Side-chain substitutions in a minibinder against an Alteromonadales acetyltransferase

The target was an acetyltransferase from Alteromonadales, with the sequence: MSFTKHYQAPNITDFMAIRNKVGWQNPAQSVVAKSLENSLFHICIEIDNTLVGYGRVVGDGAMYFYLLDIVVDPDFQSAGIGKSLMQEIERYLSKQITPGATVGLLAAHGKEAFYQQFGYQPRTGEPLGLGMCKFI

The starting binder had the sequence: SEAQETFNMYLKFAQHNVAKLKDEELRARLQRDAARARNSRDLERVLEAAIRIVEGLGDPALAPFHSFAKRLLGFLRRARAR

Predicted starting complex, target first:
Amino acid sequence: MSFTKHYQAPNITDFMAIRNKVGWQNPAQSVVAKSLENSLFHICIEIDNTLVGYGRVVGDGAMYFYLLDIVVDPDFQSAGIGKSLMQEIERYLSKQITPGATVGLLAAHGKEAFYQQFGYQPRTGEPLGLGMCKFI
Amino acid sequence: SEAQETFNMYLKFAQHNVAKLKDEELRARLQRDAARARNSRDLERVLEAAIRIVEGLGDPALAPFHSFAKRLLGFLRRARAR
Repeated sequence: MSFTKHYQAPNITDFMAIRNKVGWQNPAQSVVAKSLENSLFHICIEIDNTLVGYGRVVGDGAMYFYLLDIVVDPDFQSAGIGKSLMQEIERYLSKQITPGATVGLLAAHGKEAFYQQFGYQPRTGEPLGLGMCKFI
Repeated sequence: SEAQETFNMYLKFAQHNVAKLKDEELRARLQRDAARARNSRDLERVLEAAIRIVEGLGDPALAPFHSFAKRLLGFLRRARAR
């Protein structure tokens, strides 16, 4: 039986579908394709060629890295897939990072503790300011 | 073994989705059936029975579970055919 990992961009239809399933909206497919093409690292977890978990890293490959689209299909949760995604991302980062690099993410609501297990700290406004975002 | 690990993983997925069912009688029945499964063929039988029950009820609220059960049954059947 095949529970497999691969490190290439996901099939774009499958990527858009898993995002929809967790309530995230997709822009036009050409925009999604460009976004995926500009990623530093992909981790896809599949069962029988079905995408059940995904995560990616974007950034400049040197000073700034950002974690995106860390998602597990709701039907396939509670089996450690989210942890496996982060372990693969952390392995990638450990090979790429030199002292002084910054790795960031915006956690989904209620998922802060999950990321803290991997050393990510919420920004509380002291001593460093809060994270900032703008939705267009 | 790889076969046992695969069965254990699929059983966890089934139990996870059964636990989300709001119909208490259906949930309890399927939890009992899943707890008795000892291998992939047992789990196939559990899913086949669950699908028949859900189709017979015709409740739109069960559509997500129905879709999941058919997908997981497909995974199991394809694995057996190899």

All structures and outcomes described here were computed, and none was measured by experiment.

The first candidate had aspartate in place of Arg71, in the binder's fourth helix. It was predicted to bind far worse than the template, meaning the best design so far, here the starting one. Arg71 had formed a salt bridge with the target's Asp73 and leaned on its Phe76, despite the like charge of target Lys21 nearby. The candidate found no reliable placement, probably because a short acid could not reach Phe76 and would repel Asp73.

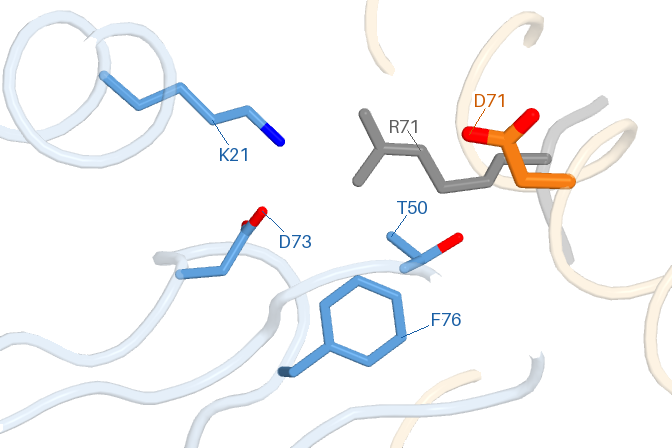
Aspartate in place of Arg71 near target Lys21, Asp73 and Phe76, with the old side chain gray, the new one orange and target residues blue. Only one of the repeated predictions is pictured each time, with dashes for its possible hydrogen bonds; the text counts only contacts that most of the models share.

The next candidate combined aspartate in place of Glu2, glycine in place of Tyr10, isoleucine in place of Phe13 and glutamine in place of Phe68. These seemed to hurt predicted binding badly. From the first helix, Tyr10 had covered target Ile47, and Phe13 had nestled against target Ile47, Phe76 and Ala79; Phe68, in the fourth helix, had rested on target Asp75. Removing three rings plausibly stripped away much nonpolar contact, though no single substitution could be blamed.

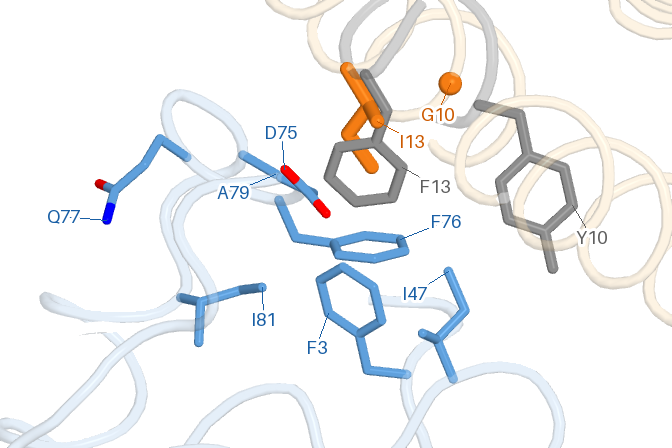
Isoleucine in place of Phe13 and glycine in place of Tyr10, with target Ile47, Phe76 and Ala79.

With methionine in place of Glu2, isoleucine in place of Arg78 and leucine in place of Arg82, the binder was expected to bind much less strongly. Glu2 had only grazed target Met1, but both arginines, near the binder's C terminus, had paired with target Asp48. Hydrocarbon side chains left that carboxylate without either partner, which may explain why no dependable complex emerged.

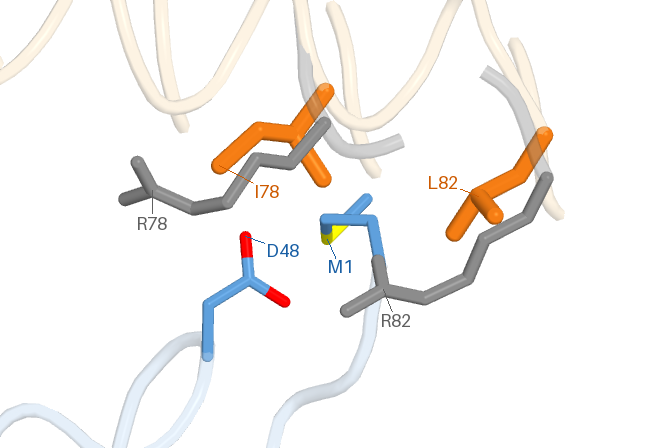
Isoleucine in place of Arg78 and leucine in place of Arg82, with target Met1 and Asp48.

The sequence containing asparagine in place of Thr6 and leucine in place of both Phe68 and Arg78 was predicted to bind more loosely, with its position uncertain. Thr6 had merely brushed target Met1, so the likelier causes were the loss of the ring against target Asp75 and of the salt bridge from Arg78 to target Asp48.

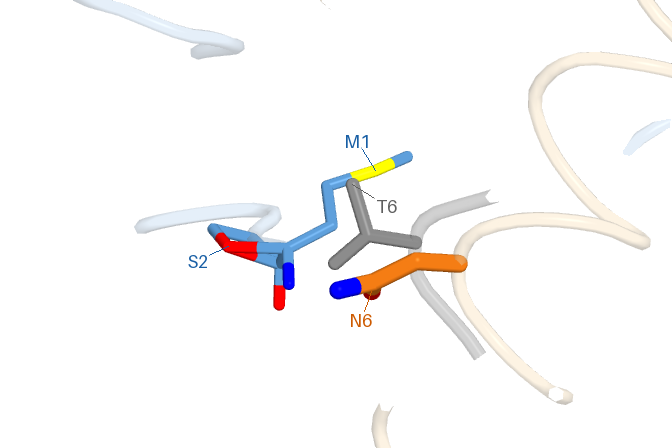
Asparagine in place of Thr6, with target Met1 and Ser2.

Given methionine in place of Thr6, arginine in place of Phe68 and histidine in place of Phe75, the binder plausibly bound far worse in the prediction. Binder Phe75, in the fourth helix, had lain across the target's Ile47, Asp48, Thr50 and Phe76. A polar imidazole may have suited this largely hydrophobic patch poorly, but the accompanying changes and the lack of a clear binding mode left that open.

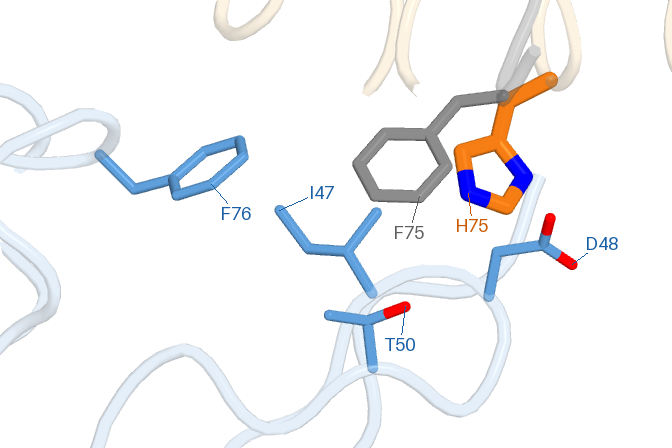
Histidine in place of Phe75, laid onto the template's pose, with target Ile47, Asp48, Thr50 and Phe76.

Aspartate in place of Lys20, in the first helix, appeared very harmful to modelled binding. The lysine had made only glancing contact with target Pro74 and Asp75, too little to explain why the complex could no longer be placed. Charge offered a possible reason, since an acid here would face a target loop already carrying Asp73 and Asp75.

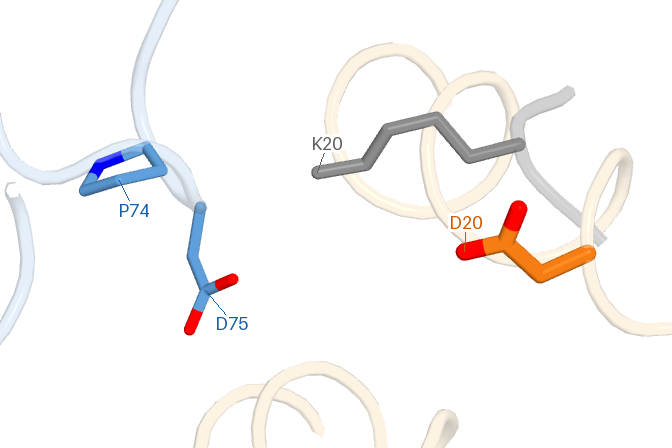
Aspartate in place of Lys20, laid onto the template's pose, with target Pro74 and Asp75.

Edited to carry leucine in place of Glu2, methionine in place of Tyr10, glutamate in place of Lys20 and serine in place of Ala79, the binder was predicted to bind far less strongly. Binder Ala79 had made no lasting contact, and Glu2 very little. The charge reversal at position 20 echoed the previous candidate, although losing Tyr10's ring from target Ile47 could also have contributed.

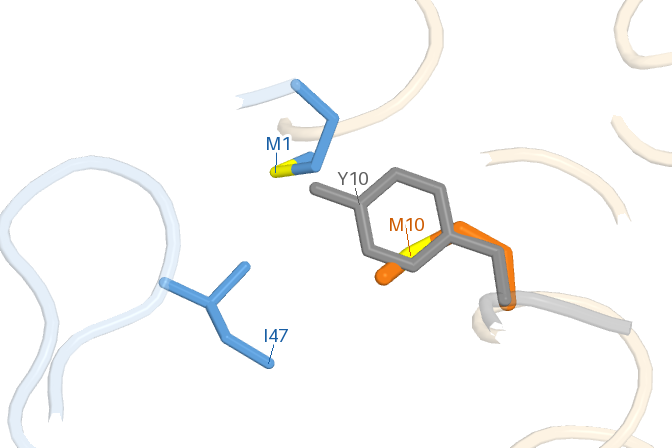
Methionine in place of Tyr10, with target Met1 and Ile47.

The candidate containing threonine in place of Glu2, glutamate in place of Asn17 and lysine in place of Arg71 bound much more loosely in the computation, without a settled orientation. Asn17, in the first helix, had hydrogen-bonded to the backbone of target Asp75. Glutamate cannot donate such a bond and brought another acid to that loop, while lysine kept arginine's charge without its flat guanidinium group. Either change might have mattered.

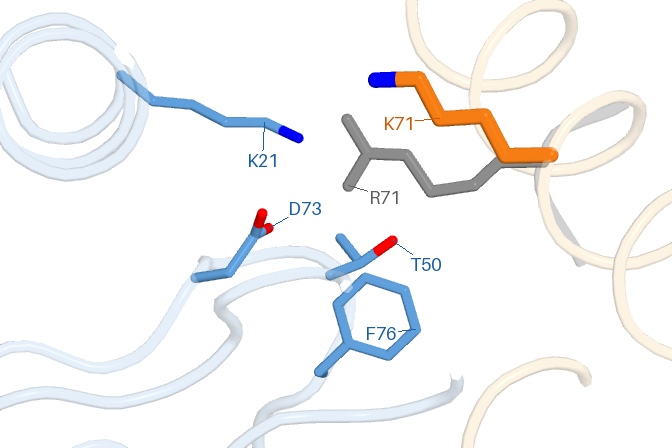
Lysine in place of Arg71, laid onto the template's pose, with target Lys21, Asp73 and Phe76.

With glutamate alone in place of Arg71, predicted binding was far worse, and again no credible complex formed. Extra length did not rescue an acid here. Any attraction to target Lys21 was apparently outweighed by losing the salt bridge with target Asp73 and the contact with target Phe76.

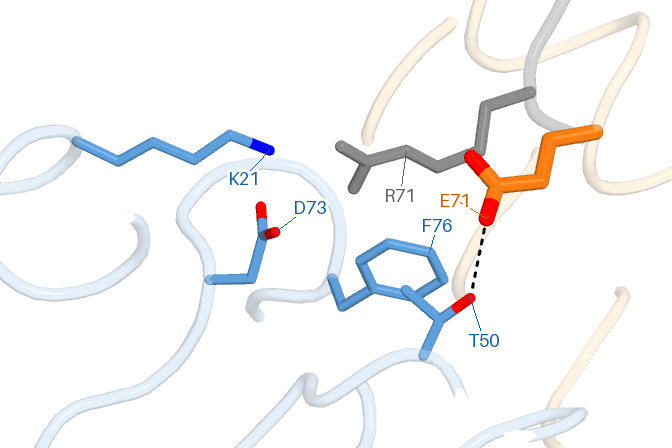
Glutamate in place of Arg71, with target Lys21, Asp73 and Phe76.

Leucine in place of Ser40, glutamate in place of Ala49, isoleucine in place of Phe75 and glutamine in place of Arg82 together seemed to help predicted binding. Positions 40 and 49, in the third helix, had no steady contact with the target before or after. Ile75 still met target Ile47, Asp48 and Phe76, though no longer Thr50, and Gln82 gave up the salt bridge to Asp48. The contacts did not explain the gain, but showed that a branched aliphatic residue could serve at position 75 and that Arg82 was dispensable in this combination. This candidate became the template.

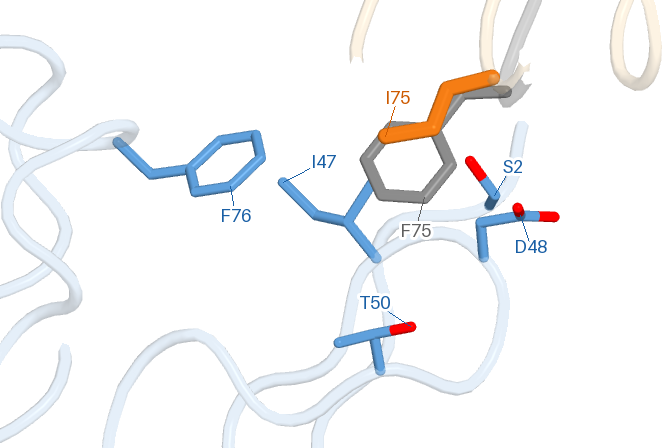
Isoleucine in place of Phe75, with target Ile47, Asp48, Thr50 and Phe76.

When that template received isoleucine in place of Leu21, leucine in place of Ala34 and glutamate in place of Arg77, it was expected to bind more strongly. These positions lay in a loop, the second helix and the fourth helix, respectively. None steadily touched the target in either form, so any benefit was presumably indirect, perhaps through the binder's own fold. All three substitutions were carried forward.

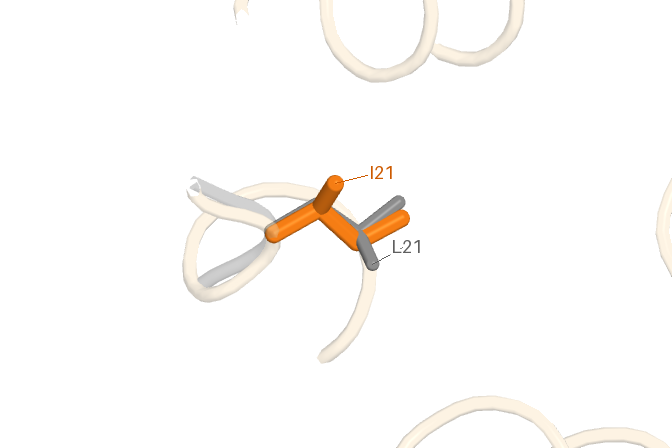
Isoleucine in place of Leu21, with no target residue close enough to be drawn.

The sequence containing tyrosine in place of Glu5, glutamine in place of His16 and arginine in place of Asn17 was predicted to bind far more loosely. Glu5 had stood clear of the target. His16, in the first helix, had hydrogen-bonded to the target's Pro74 backbone and Ser78 while resting against Gln77 and Ser78, and Asn17 had held the Asp75 backbone. Such bonds depend on distance and angle, and the longer, more flexible replacements may have been unable to reproduce them.

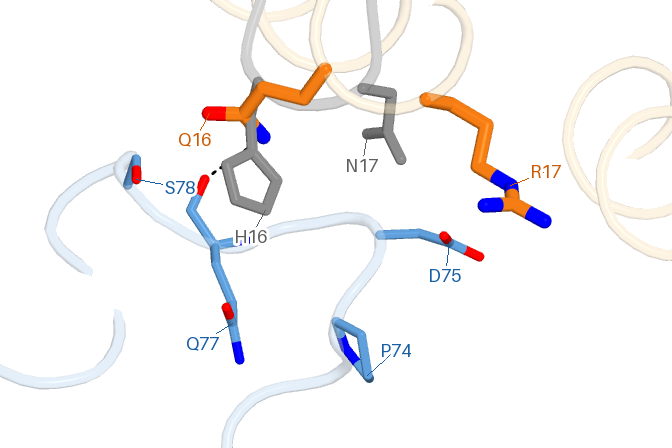
Glutamine in place of His16 and arginine in place of Asn17, with target Pro74, Asp75, Gln77 and Ser78.

With tyrosine in place of Phe13, glutamate in place of Lys20 and methionine in place of Arg78, the binder plausibly fared far worse in predicted binding. In this template, Phe13 also reached target Ile81, Lys20 hydrogen-bonded to the backbone of target Pro74, and Arg78 paired with target Asp48. Burying a hydroxyl at position 13 could have been costly, but so could either lost polar contact, and the uncertain complex did not distinguish among them.

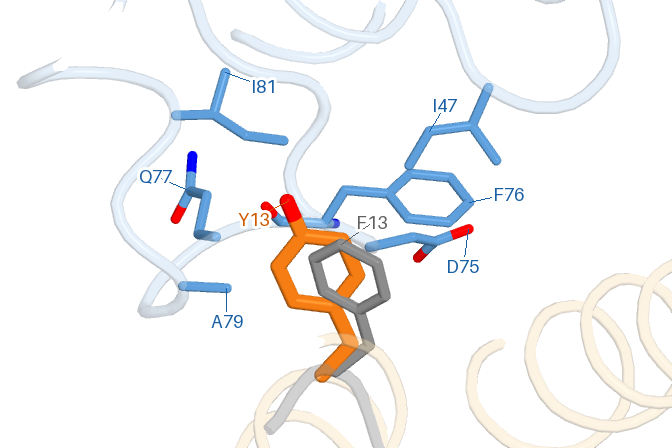
Tyrosine in place of Phe13, laid onto the template's pose, with target Ile47, Phe76, Ala79 and Ile81.

Aspartate in place of Glu2, histidine in place of Asn17, proline in place of Lys20 and lysine in place of Arg71 seemed to hurt computed binding. His17 preserved the hydrogen bond to the target's Asp75 backbone and also packed against that residue, but Asp2 and Pro20 lost touch with the target. Arg71 had by now bridged both target Asp73 and Asp75; lysine retained only Asp75 and left target Phe76, which binder Phe68 now contacted. This suggested that positive charge alone replaced only part of arginine's role, although the other substitutions may have shared in the loss.

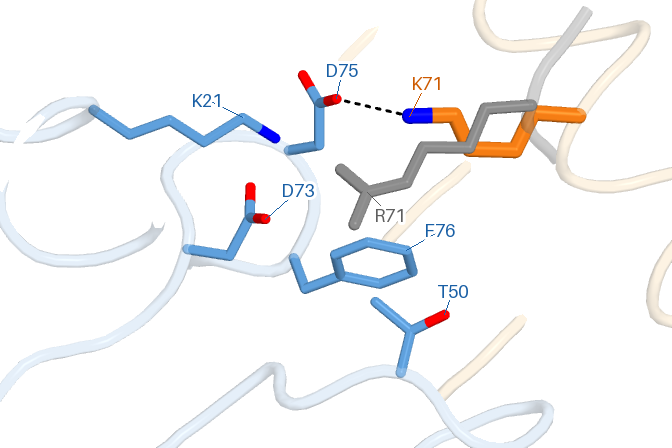
Lysine in place of Arg71, with target Lys21, Asp73, Asp75 and Phe76.

If given arginine in place of Met9, in the first helix, the binder was expected to bind less strongly. Methionine had lain against target Ser2 and Phe3, whereas arginine kept only Phe3. New contacts elsewhere did not compensate: binder Tyr10 hydrogen-bonded to the target's Met1 backbone, binder Phe13 reached target Phe3, and binder Ala79 met target Met1. An uncharged side chain apparently suited the target's N terminus better.

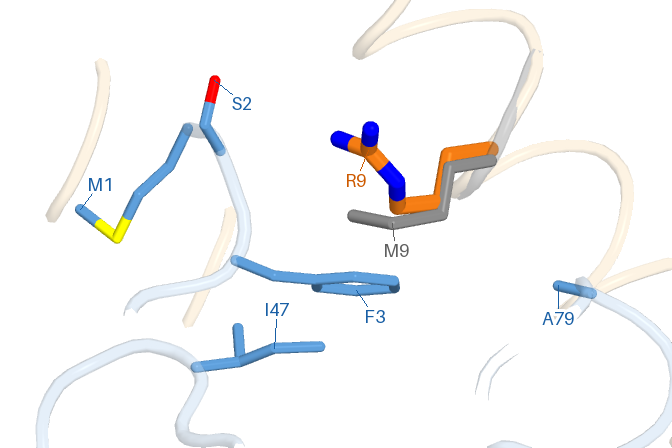
Arginine in place of Met9, with target Met1, Ser2 and Phe3.

The sequence containing methionine in place of Leu76, in the fourth helix, was predicted to bind more tightly. Neither side chain made persistent contact with the target, so the interface offered no direct explanation. Methionine may have adjusted the packing of the helix that presents Arg71, Ile75 and Arg78. This candidate became the template.

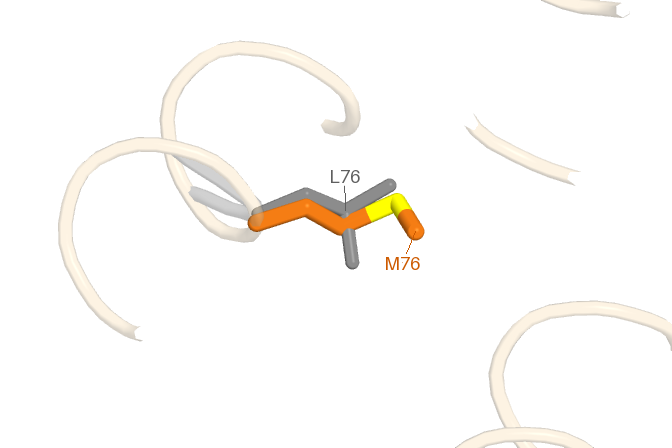
Methionine in place of Leu76, with no target residue close enough to be drawn.

With glutamate in place of Phe68, the binder plausibly bound far worse in the model and had no well-defined position. The ring had rested on target Asp75, and its replacement would set one carboxylate beside another. Since glutamine, leucine and arginine here had also appeared in poorer candidates, albeit with other changes, the ring itself may have mattered as well as charge.

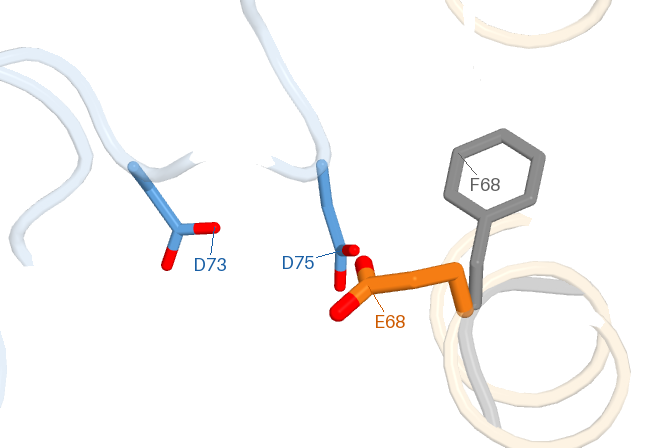
Glutamate in place of Phe68, laid onto the template's pose, with target Asp73 and Asp75.

Phenylalanine in place of Tyr10, leucine in place of Phe13 and glutamate in place of Arg78 seemed to damage predicted binding severely. Tyr10 had only skimmed target Ser2 and Ile47 in this template. More probable causes were a smaller side chain among target Ile47, Phe76, Ala79 and Ile81, and an acid facing target Asp48 where a salt bridge had been.

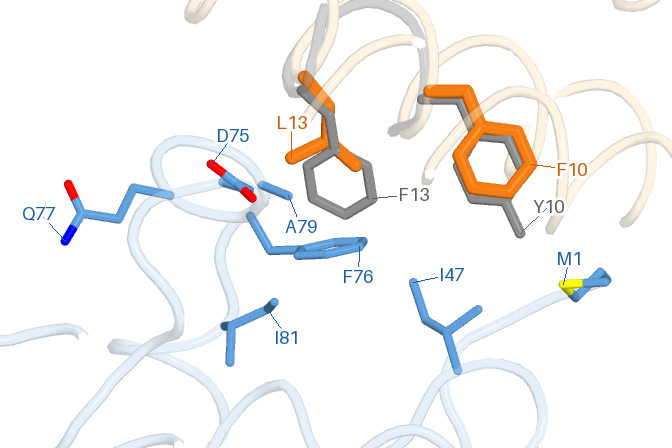
Leucine in place of Phe13 and phenylalanine in place of Tyr10, with target Ile47, Phe76, Ala79 and Ile81.

With tyrosine in place of Arg71, the binder was expected to bind much less strongly, and it could not be placed reliably. A ring might in principle lie against target Phe76, but could not form salt bridges with target Asp73 and Asp75. Thus even a neutral replacement fared badly, suggesting that the earlier acids had done more than introduce repulsion.

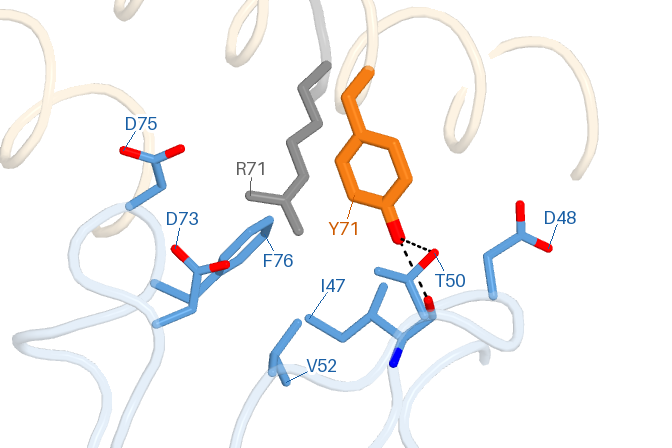
Tyrosine in place of Arg71, with target Asp73, Asp75 and Phe76.

The best design overall was the template that gained Met76 while retaining Ile21, Leu34, Leu40, Glu49, Ile75, Glu77 and Gln82. It was predicted to bind far better than the starting binder, through a confidently modelled interface.

Its sequence was: SEAQETFNMYLKFAQHNVAKIKDEELRARLQRDLARARNLRDLERVLEEAIRIVEGLGDPALAPFHSFAKRLLGIMERARAQ

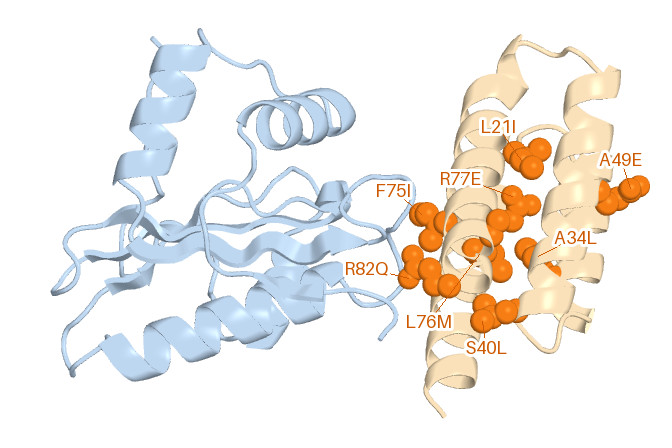
The final complex, with the target pale blue, the binder pale orange and side chains that differ from the start shown as orange spheres.

The predictions favored a binder whose first and fourth helices covered the target's hydrophobic patch around Ile47 and Phe76 while engaging the neighboring loops. On the binder, Phe13 and the nonpolar Ile75 covered the patch, Phe68 rested on target Asp75, and the uncharged Met9 met target Ser2 and Phe3. His16 and Asn17 supplied hydrogen bonds to the loop from target Pro74 to Ser78. Arginine was preferred at position 71, pairing with target Asp73 and Asp75, and at position 78, pairing with target Asp48.

The clearest things to avoid, each tested alone, were aspartate at binder position 20, glutamate at 68, an acid or tyrosine at 71 and arginine at 9. Replacing Phe13, His16 or Arg78 was also disfavored, though only in combination with other substitutions. The predicted gains came from candidates that preserved these anchors and mostly changed residues outside the interface.